# Redesigning a minibinder for a Streptomyces phospholipase domain-containing protein

The target was a phospholipase domain-containing protein from Streptomyces.

Target sequence: GKLTLTFASGAHAGAAFLVTSGNRTDGPWTYTTGAGKTLSDTWNSFWSGGTHDLAVHGPNGFLRVFKGRGKVAGPEVTARPAGDHLELAFTNKGSGAVQLKVVNGYGGHPATVTVRPGATVQHTVDLTASKRWYDVTVTCDADPAFLRGFAGHVENGRPGVSDPAIVTQ

Starting minibinder: MYTFKEVLDFIESVPEEDIKYKEIKKNKKGNIVLIEGLARKDGELYYVTYWKRSPERIEADIFYVPEEPKNIYELFKGLLVELKIE

Backbone model:
Amino acid sequence: GKLTLTFASGAHAGAAFLVTSGNRTDGPWTYTTGAGKTLSDTWNSFWSGGTHDLAVHGPNGFLRVFKGRGKVAGPEVTARPAGDHLELAFTNKGSGAVQLKVVNGYGGHPATVTVRPGATVQHTVDLTASKRWYDVTVTCDADPAFLRGFAGHVENGRPGVSDPAIVTQ
Amino acid sequence: MYTFKEVLDFIESVPEEDIKYKEIKKNKKGNIVLIEGLARKDGELYYVTYWKRSPERIEADIFYVPEEPKNIYELFKGLLVELKIE
Repeated sequence: GKLTLTFASGAHAGAAFLVTSGNRTDGPWTYTTGAGKTLSDTWNSFWSGGTHDLAVHGPNGFLRVFKGRGKVAGPEVTARPAGDHLELAFTNKGSGAVQLKVVNGYGGHPATVTVRPGATVQHTVDLTASKRWYDVTVTCDADPAFLRGFAGHVENGRPGVSDPAIVTQ
Repeated sequence: MYTFKEVLDFIESVPEEDIKYKEIKKNKKGNIVLIEGLARKDGELYYVTYWKRSPERIEADIFYVPEEPKNIYELFKGLLVELKIE
């Protein structure tokens, strides 16, 4: 299947995004968006054995990871930062219910969310303890190849702190 | 793409009065693991970044910033990557 990534930056600064692949040799790919603008590009999983393995790196620890099988109808995850939370939305275009496991890299118990075919389910990750930094991984019981990763920081216009995990080395 | 040295040299070359924001973090061994800066050089505004999150995930770059934000902490507000599979 074909995967389209759309990159956007906020109004105050442009952003550079670097896309790498764990299963292709023709990368990496770079994109620079202007302030308040968007860009898109498309990858075809047929050239990587029917699976995708893409990572998108942006400013300030921004990271998105997309692994899975190309044309197989199944679950999907979107993330929207909001205040002191990361709001996840799960959908399922497959024919069977799936269990999605949500792991917060800053601690806490993993959550498991069941998503029936055609359903949309919301899940909120609290970022107060991590000072609005996030590092969330979502996997699927029905598909070991499926992974969606979301890392970064939620900006709210007030002073923040450095990522609490940086000094653990 | 930039190197750690290029990012460090850039931010250290800018006089303090031209630095809007600077943060440098070191690990317990004294090695720099984070550089973030917003600085004006030769009349232009730049964001600089170095972040070694793991051996495979190193960010090092210098970005032109076309419009100075009203609040420096809003600099990265609105970053988004969306996936569509067909």

Every structure described here, and every gain or loss in binding, was a computational estimate rather than a measurement.

## 1. V65W, L79A and E82P

The first mutant changed three binder residues. In the loops, V65 had no steady target contact, while L79 rested against the target's S9, P59 and F62. On strand 5, E82 shared a backbone hydrogen bond with target T6.

The combination was flagged as probably far looser than the starting design, which remained the current lead. The model could not place this mutant with confidence. Proline lacks the backbone NH used in strand pairing, and alanine fills less space than leucine, but no single mutation could be blamed.

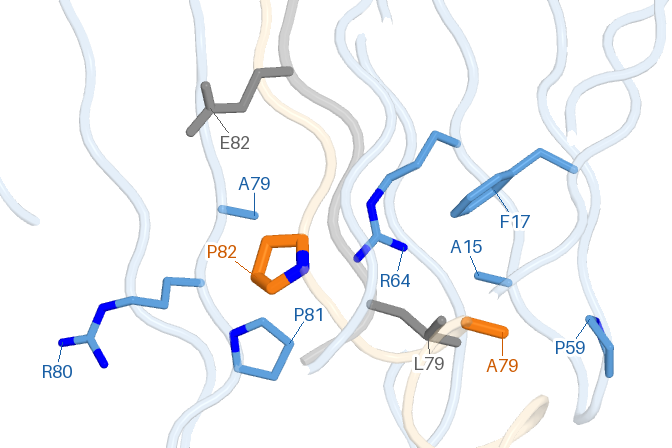
L79A and E82P in the binder, with old side chains gray, new ones orange, and target residues, including F17, P59 and R64, blue. These views use one predicted model apiece and draw its polar contacts as dashes; the text goes by what most predictions agree on, which may be fewer bonds.

## 2. W51R

The binder's W51, on strand 3, lay against target G61, W133, D163 and I166. According to the model, replacing it with arginine likely enhanced binding, and this mutant became the current lead.

R51 still touched target G61, W133 and I166, and added a hydrogen bond to N60. Arginine probably suited this partly polar patch because it combines a long packing surface with a tip that donates hydrogen bonds.

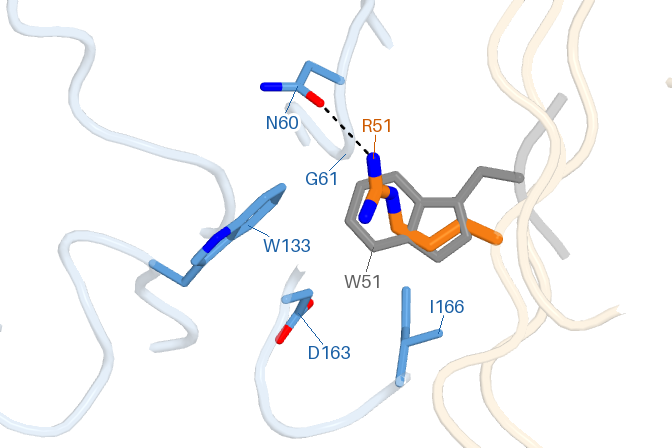
W51R beside target N60, G61, W133, D163 and I166.

## 3. V81E

On binder strand 5, V81 sat in a hydrophobic pocket lined by target residues including F7, F17, V56, F62 and F66. With V81E, the binder was expected to bind less tightly, so valine stayed.

The glutamate formed a salt bridge with target R64 but gave up the hydrophobic contacts. The new charge pair apparently could not repay the cost of vacating the pocket.

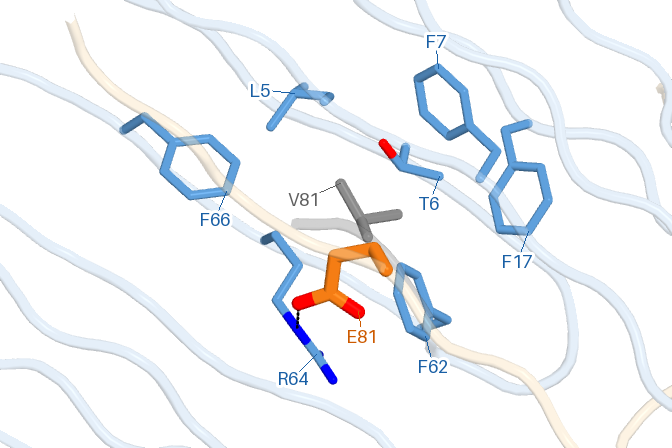
V81E with target F7, F17, F62, R64 and F66.

## 4. E59Q

The binder's E59, on strand 4, only grazed target G61 and L63. E59Q came out as probably much tighter than the current lead and was carried forward.

Q59 hydrogen-bonded to the backbone of target G58, and binder R53 gained contact with target Y106. Glutamine is close to glutamate in size, but it is neutral and can donate a hydrogen bond, which plausibly made it a better neighbor for backbone carbonyls.

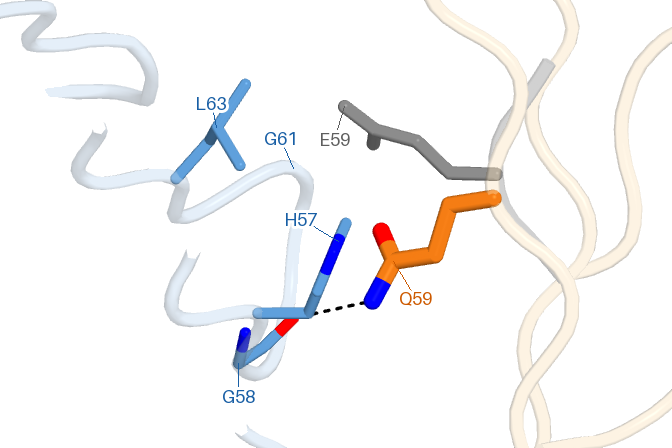
E59Q near target H57, G58, G61 and L63.

## 5. L34D

L34, on binder strand 2, made light contact with target I166. The model suggested that aspartate here likely diminished binding, and the mutation was dropped.

D34 still brushed target I166. The backbone hydrogen bond between binder K28 and target Q169 disappeared, although binder R53 gained a bond to Q169. A charge beside the nonpolar isoleucine may have unsettled the target's C-terminal tail.

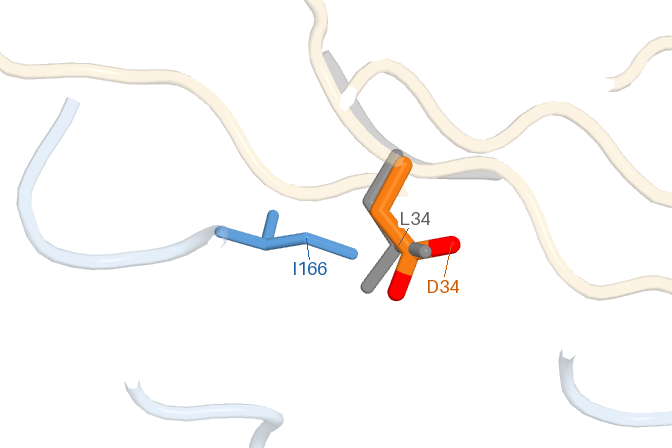
L34D next to target I166.

## 6. N27E, L34F and E36A

The binder's loop residue N27 leaned on target T168 and Q169, while L34 and E36 on strand 2 skimmed target I166 and N60, respectively. With all three mutated, the binder was expected to bind far less tightly, and the current lead stood.

No reliable bound arrangement emerged, so there were no new contacts to interpret. This mutant alone could not show which mutation mattered most.

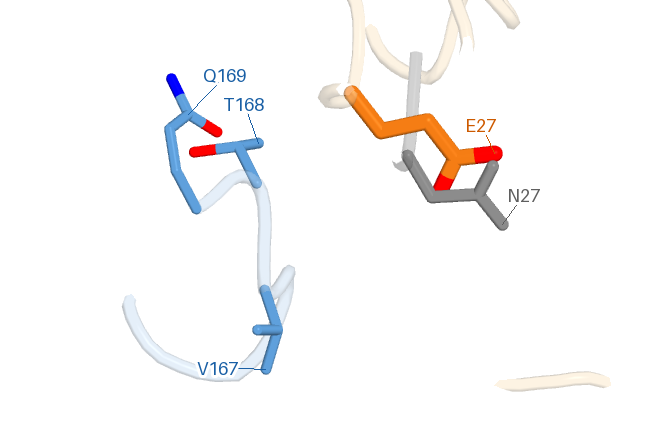
N27E with target V167, T168 and Q169.

## 7. L79Y

L79, in the binder loop before strand 5, nestled against target P59 and F62. Tyrosine here was flagged as probably looser than the current lead and was not kept.

Y79 retained both contacts and also reached target A15 and F17. However, binder K77 lost its backbone hydrogen bond to target G10, and binder R53 and I85 lost packing against target Y106 and G70. The larger ring may have made room for itself at the expense of other contacts.

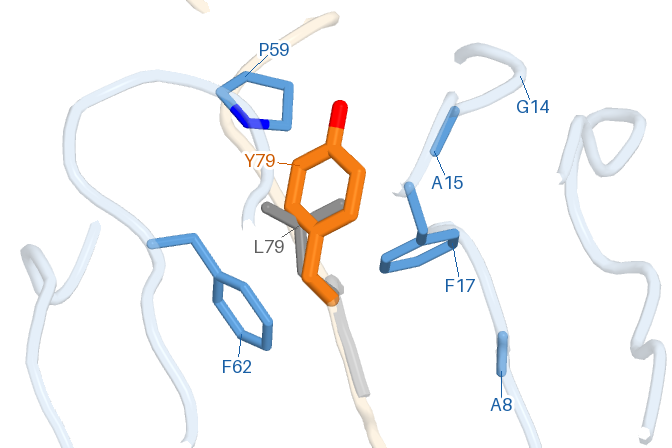
L79Y among target A15, F17, P59 and F62.

## 8. R51K

The binder's R51 hydrogen-bonded to target N60 and lay against G61, W133 and I166. By the model's estimate, lysine likely weakened binding, so arginine remained.

K51 preserved the positive charge and the bond to N60 but no longer touched target W133. Binder N27 and K28 also lost contacts with target Q169. Both tryptophan and arginine had reached W133, suggesting that a broad, flat side-chain end was useful in this setting.

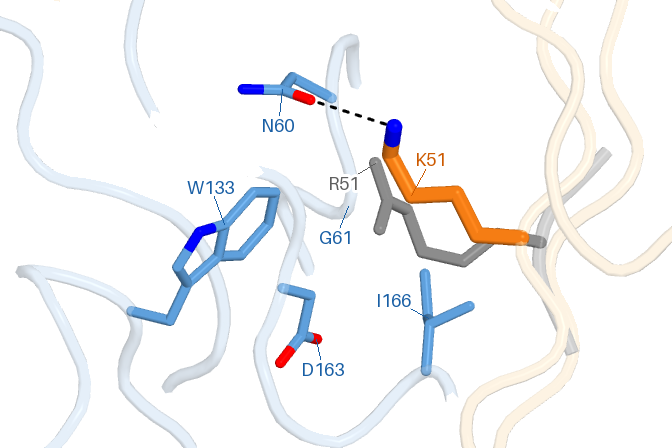
R51K beside target N60, G61, W133 and I166.

## 9. E36L

On binder strand 2, E36 had only a glancing contact with target N60. With E36L, binding was expected to be much weaker, and the mutant was set aside.

L36 found no steady partner on the target, and binder K28 lost its backbone bond to target Q169. These changes hardly explained so large a drop. The glutamate's charge may have helped organize nearby binder side chains.

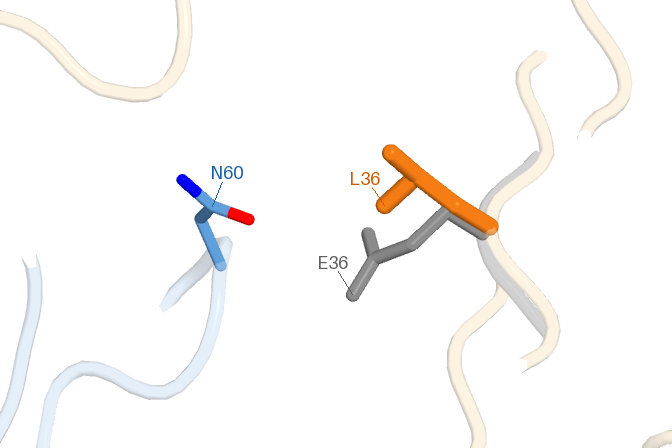
E36L with target N60.

## 10. N27Q

This mutation lengthened binder N27, the loop residue resting on target T168 and Q169, by one carbon. It registered as probably far looser than the current lead and was discarded.

Q27 kept only a faint contact with Q169. Binder K28 lost its backbone bond to that residue, and binder R53 no longer packed against target Y106. Since the amide group was unchanged, the loop probably depended on asparagine's particular reach.

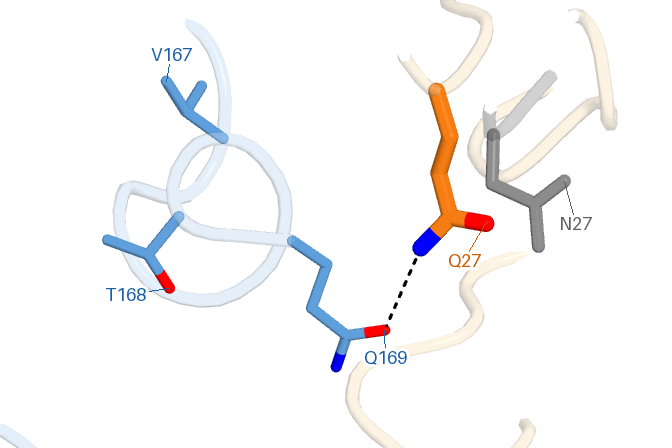
N27Q alongside target V167, T168 and Q169.

## 11. N27S

Serine put a shorter side chain where binder N27 met target T168 and Q169. The model indicated that it likely reduced binding, and asparagine was retained.

S27 held on to T168 but not Q169, and binder K28 again lost its backbone bond. The predicted penalty was smaller than for glutamine, perhaps because some packing survived. Asparagine seemed to fit better than either the longer or the shorter polar residue.

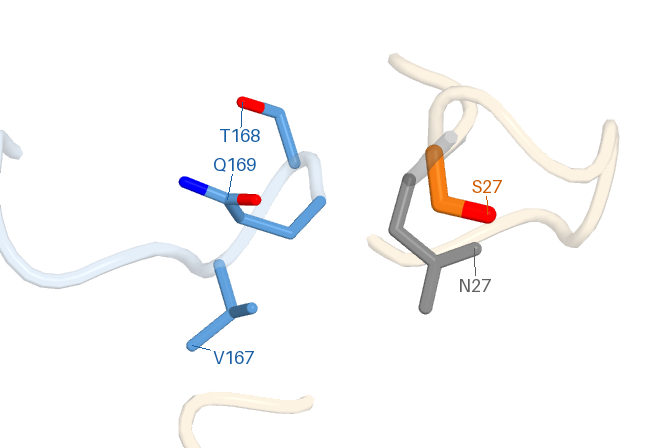
N27S alongside target V167, T168 and Q169.

## 12. V81N

Binder V81, tucked among target F7, F17, V56, F62 and F66, was changed to a neutral, polar residue. With V81N, the binder was expected to hold less tightly, leaving the current lead unchanged.

N81 hydrogen-bonded to the backbone of target T6 and touched F7, V56, F62 and R64, but lost F17 and F66. As with glutamate, a new polar interaction seemed a poor trade for hydrophobic packing.

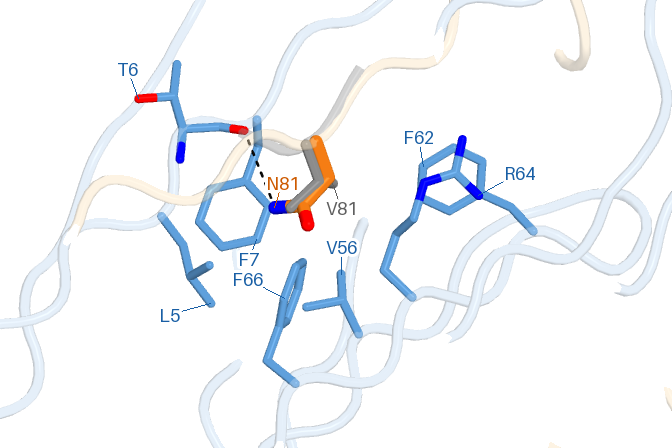
V81N with target T6, F7, V56, F62, R64 and F66.

## 13. E36R

This mutation reversed the charge of binder E36, which sat at the edge of target N60. It was flagged as probably much looser than the current lead and went no further.

R36 hydrogen-bonded to N60, but binder R51 lost its own bond to that residue, and binder K25 lost one to target S162. The arginines may have competed. Because leucine had also fared badly, however, loss of the negative charge was the simpler shared explanation.

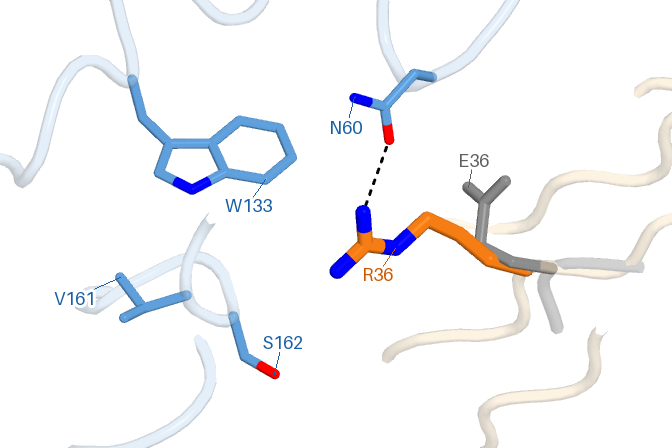
E36R near target N60, W133, V161 and S162.

## 14. D61H

The binder's D61, on strand 4, lightly touched target L18 and H57. According to the model, histidine likely strengthened binding, and D61H joined the current lead.

H61 packed against target H57 and hydrogen-bonded to it. Other binder residues switched hydrogen-bond partners: Q59 from target G58 to H57, and R53 from target Y106 to the backbone of G61. The ring probably offered a contact surface that the short aspartate lacked.

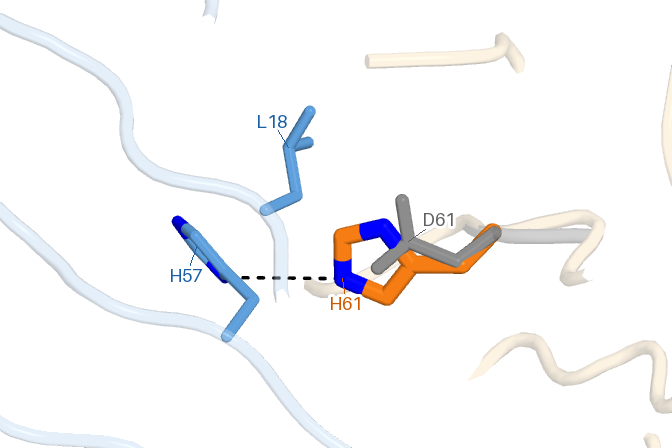
D61H beside target L18 and H57.

## 15. T49E, R53K and E74D

On binder strand 3, T49 had no steady target contact, while R53 formed a salt bridge with target D163 and hydrogen bonds with G61 and Q169. On binder helix 2, E74 grazed target H12 and A13. With all three mutations, the binder was expected to bind more tightly, and they were kept.

E49 lay against target P59 and hydrogen-bonded to the backbone of N60 and G61. K53 formed salt bridges with target D135 and D163, hydrogen-bonded to Y106 and touched A165. D74 rested on target H12. These gains apparently outweighed the loss of binder K28's backbone bond and binder R51's packing against target G61 and W133, though no mutation could be credited alone.

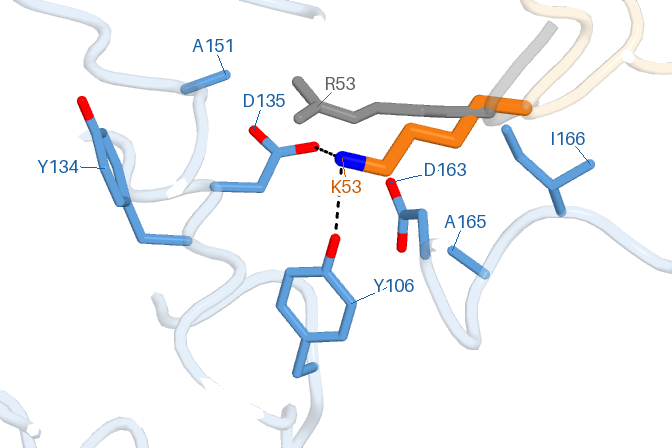
R53K with target Y106, D135, D163 and A165.

## The final design and what this target wants

The best design was mutant 15, which carried T49E, W51R, R53K, E59Q, D61H and E74D and was predicted to bind far more tightly than the start.

Final sequence: MYTFKEVLDFIESVPEEDIKYKEIKKNKKGNIVLIEGLARKDGELYYVEYRKKSPERIQAHIFYVPEEPKNIYDLFKGLLVELKIE

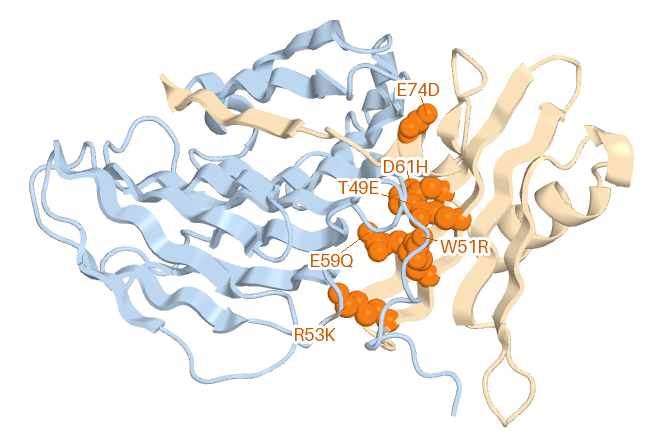
The final complex, with the target pale blue, the binder pale orange, and side chains that differ from the start shown as orange spheres.

The predictions favored a binder whose strand 5 paired with the target's N-terminal strand, through the backbones of L80, E82, K84 and E86. The binder's alternating hydrophobic residues, L79, V81, L83 and I85, supplied the packing. Polar residues at 81 and a bulkier tyrosine at 79 were disfavored despite making new contacts.

Around target H57 to G61, the model preferred binder side chains able to both pack and hydrogen-bond: arginine at 51, glutamine at 59 and histidine at 61. Glutamate at 49 and lysine at 53, the latter facing the target's acidic D135 and D163, were favored only as part of a combination.

At the margins, the predictions favored keeping binder N27 and nonpolar L34 beside the target's tail, and acidic E36 near target N60. The replacements to avoid there were glutamine or serine at 27, aspartate at 34, and leucine or arginine at 36, however slight the original contact looked.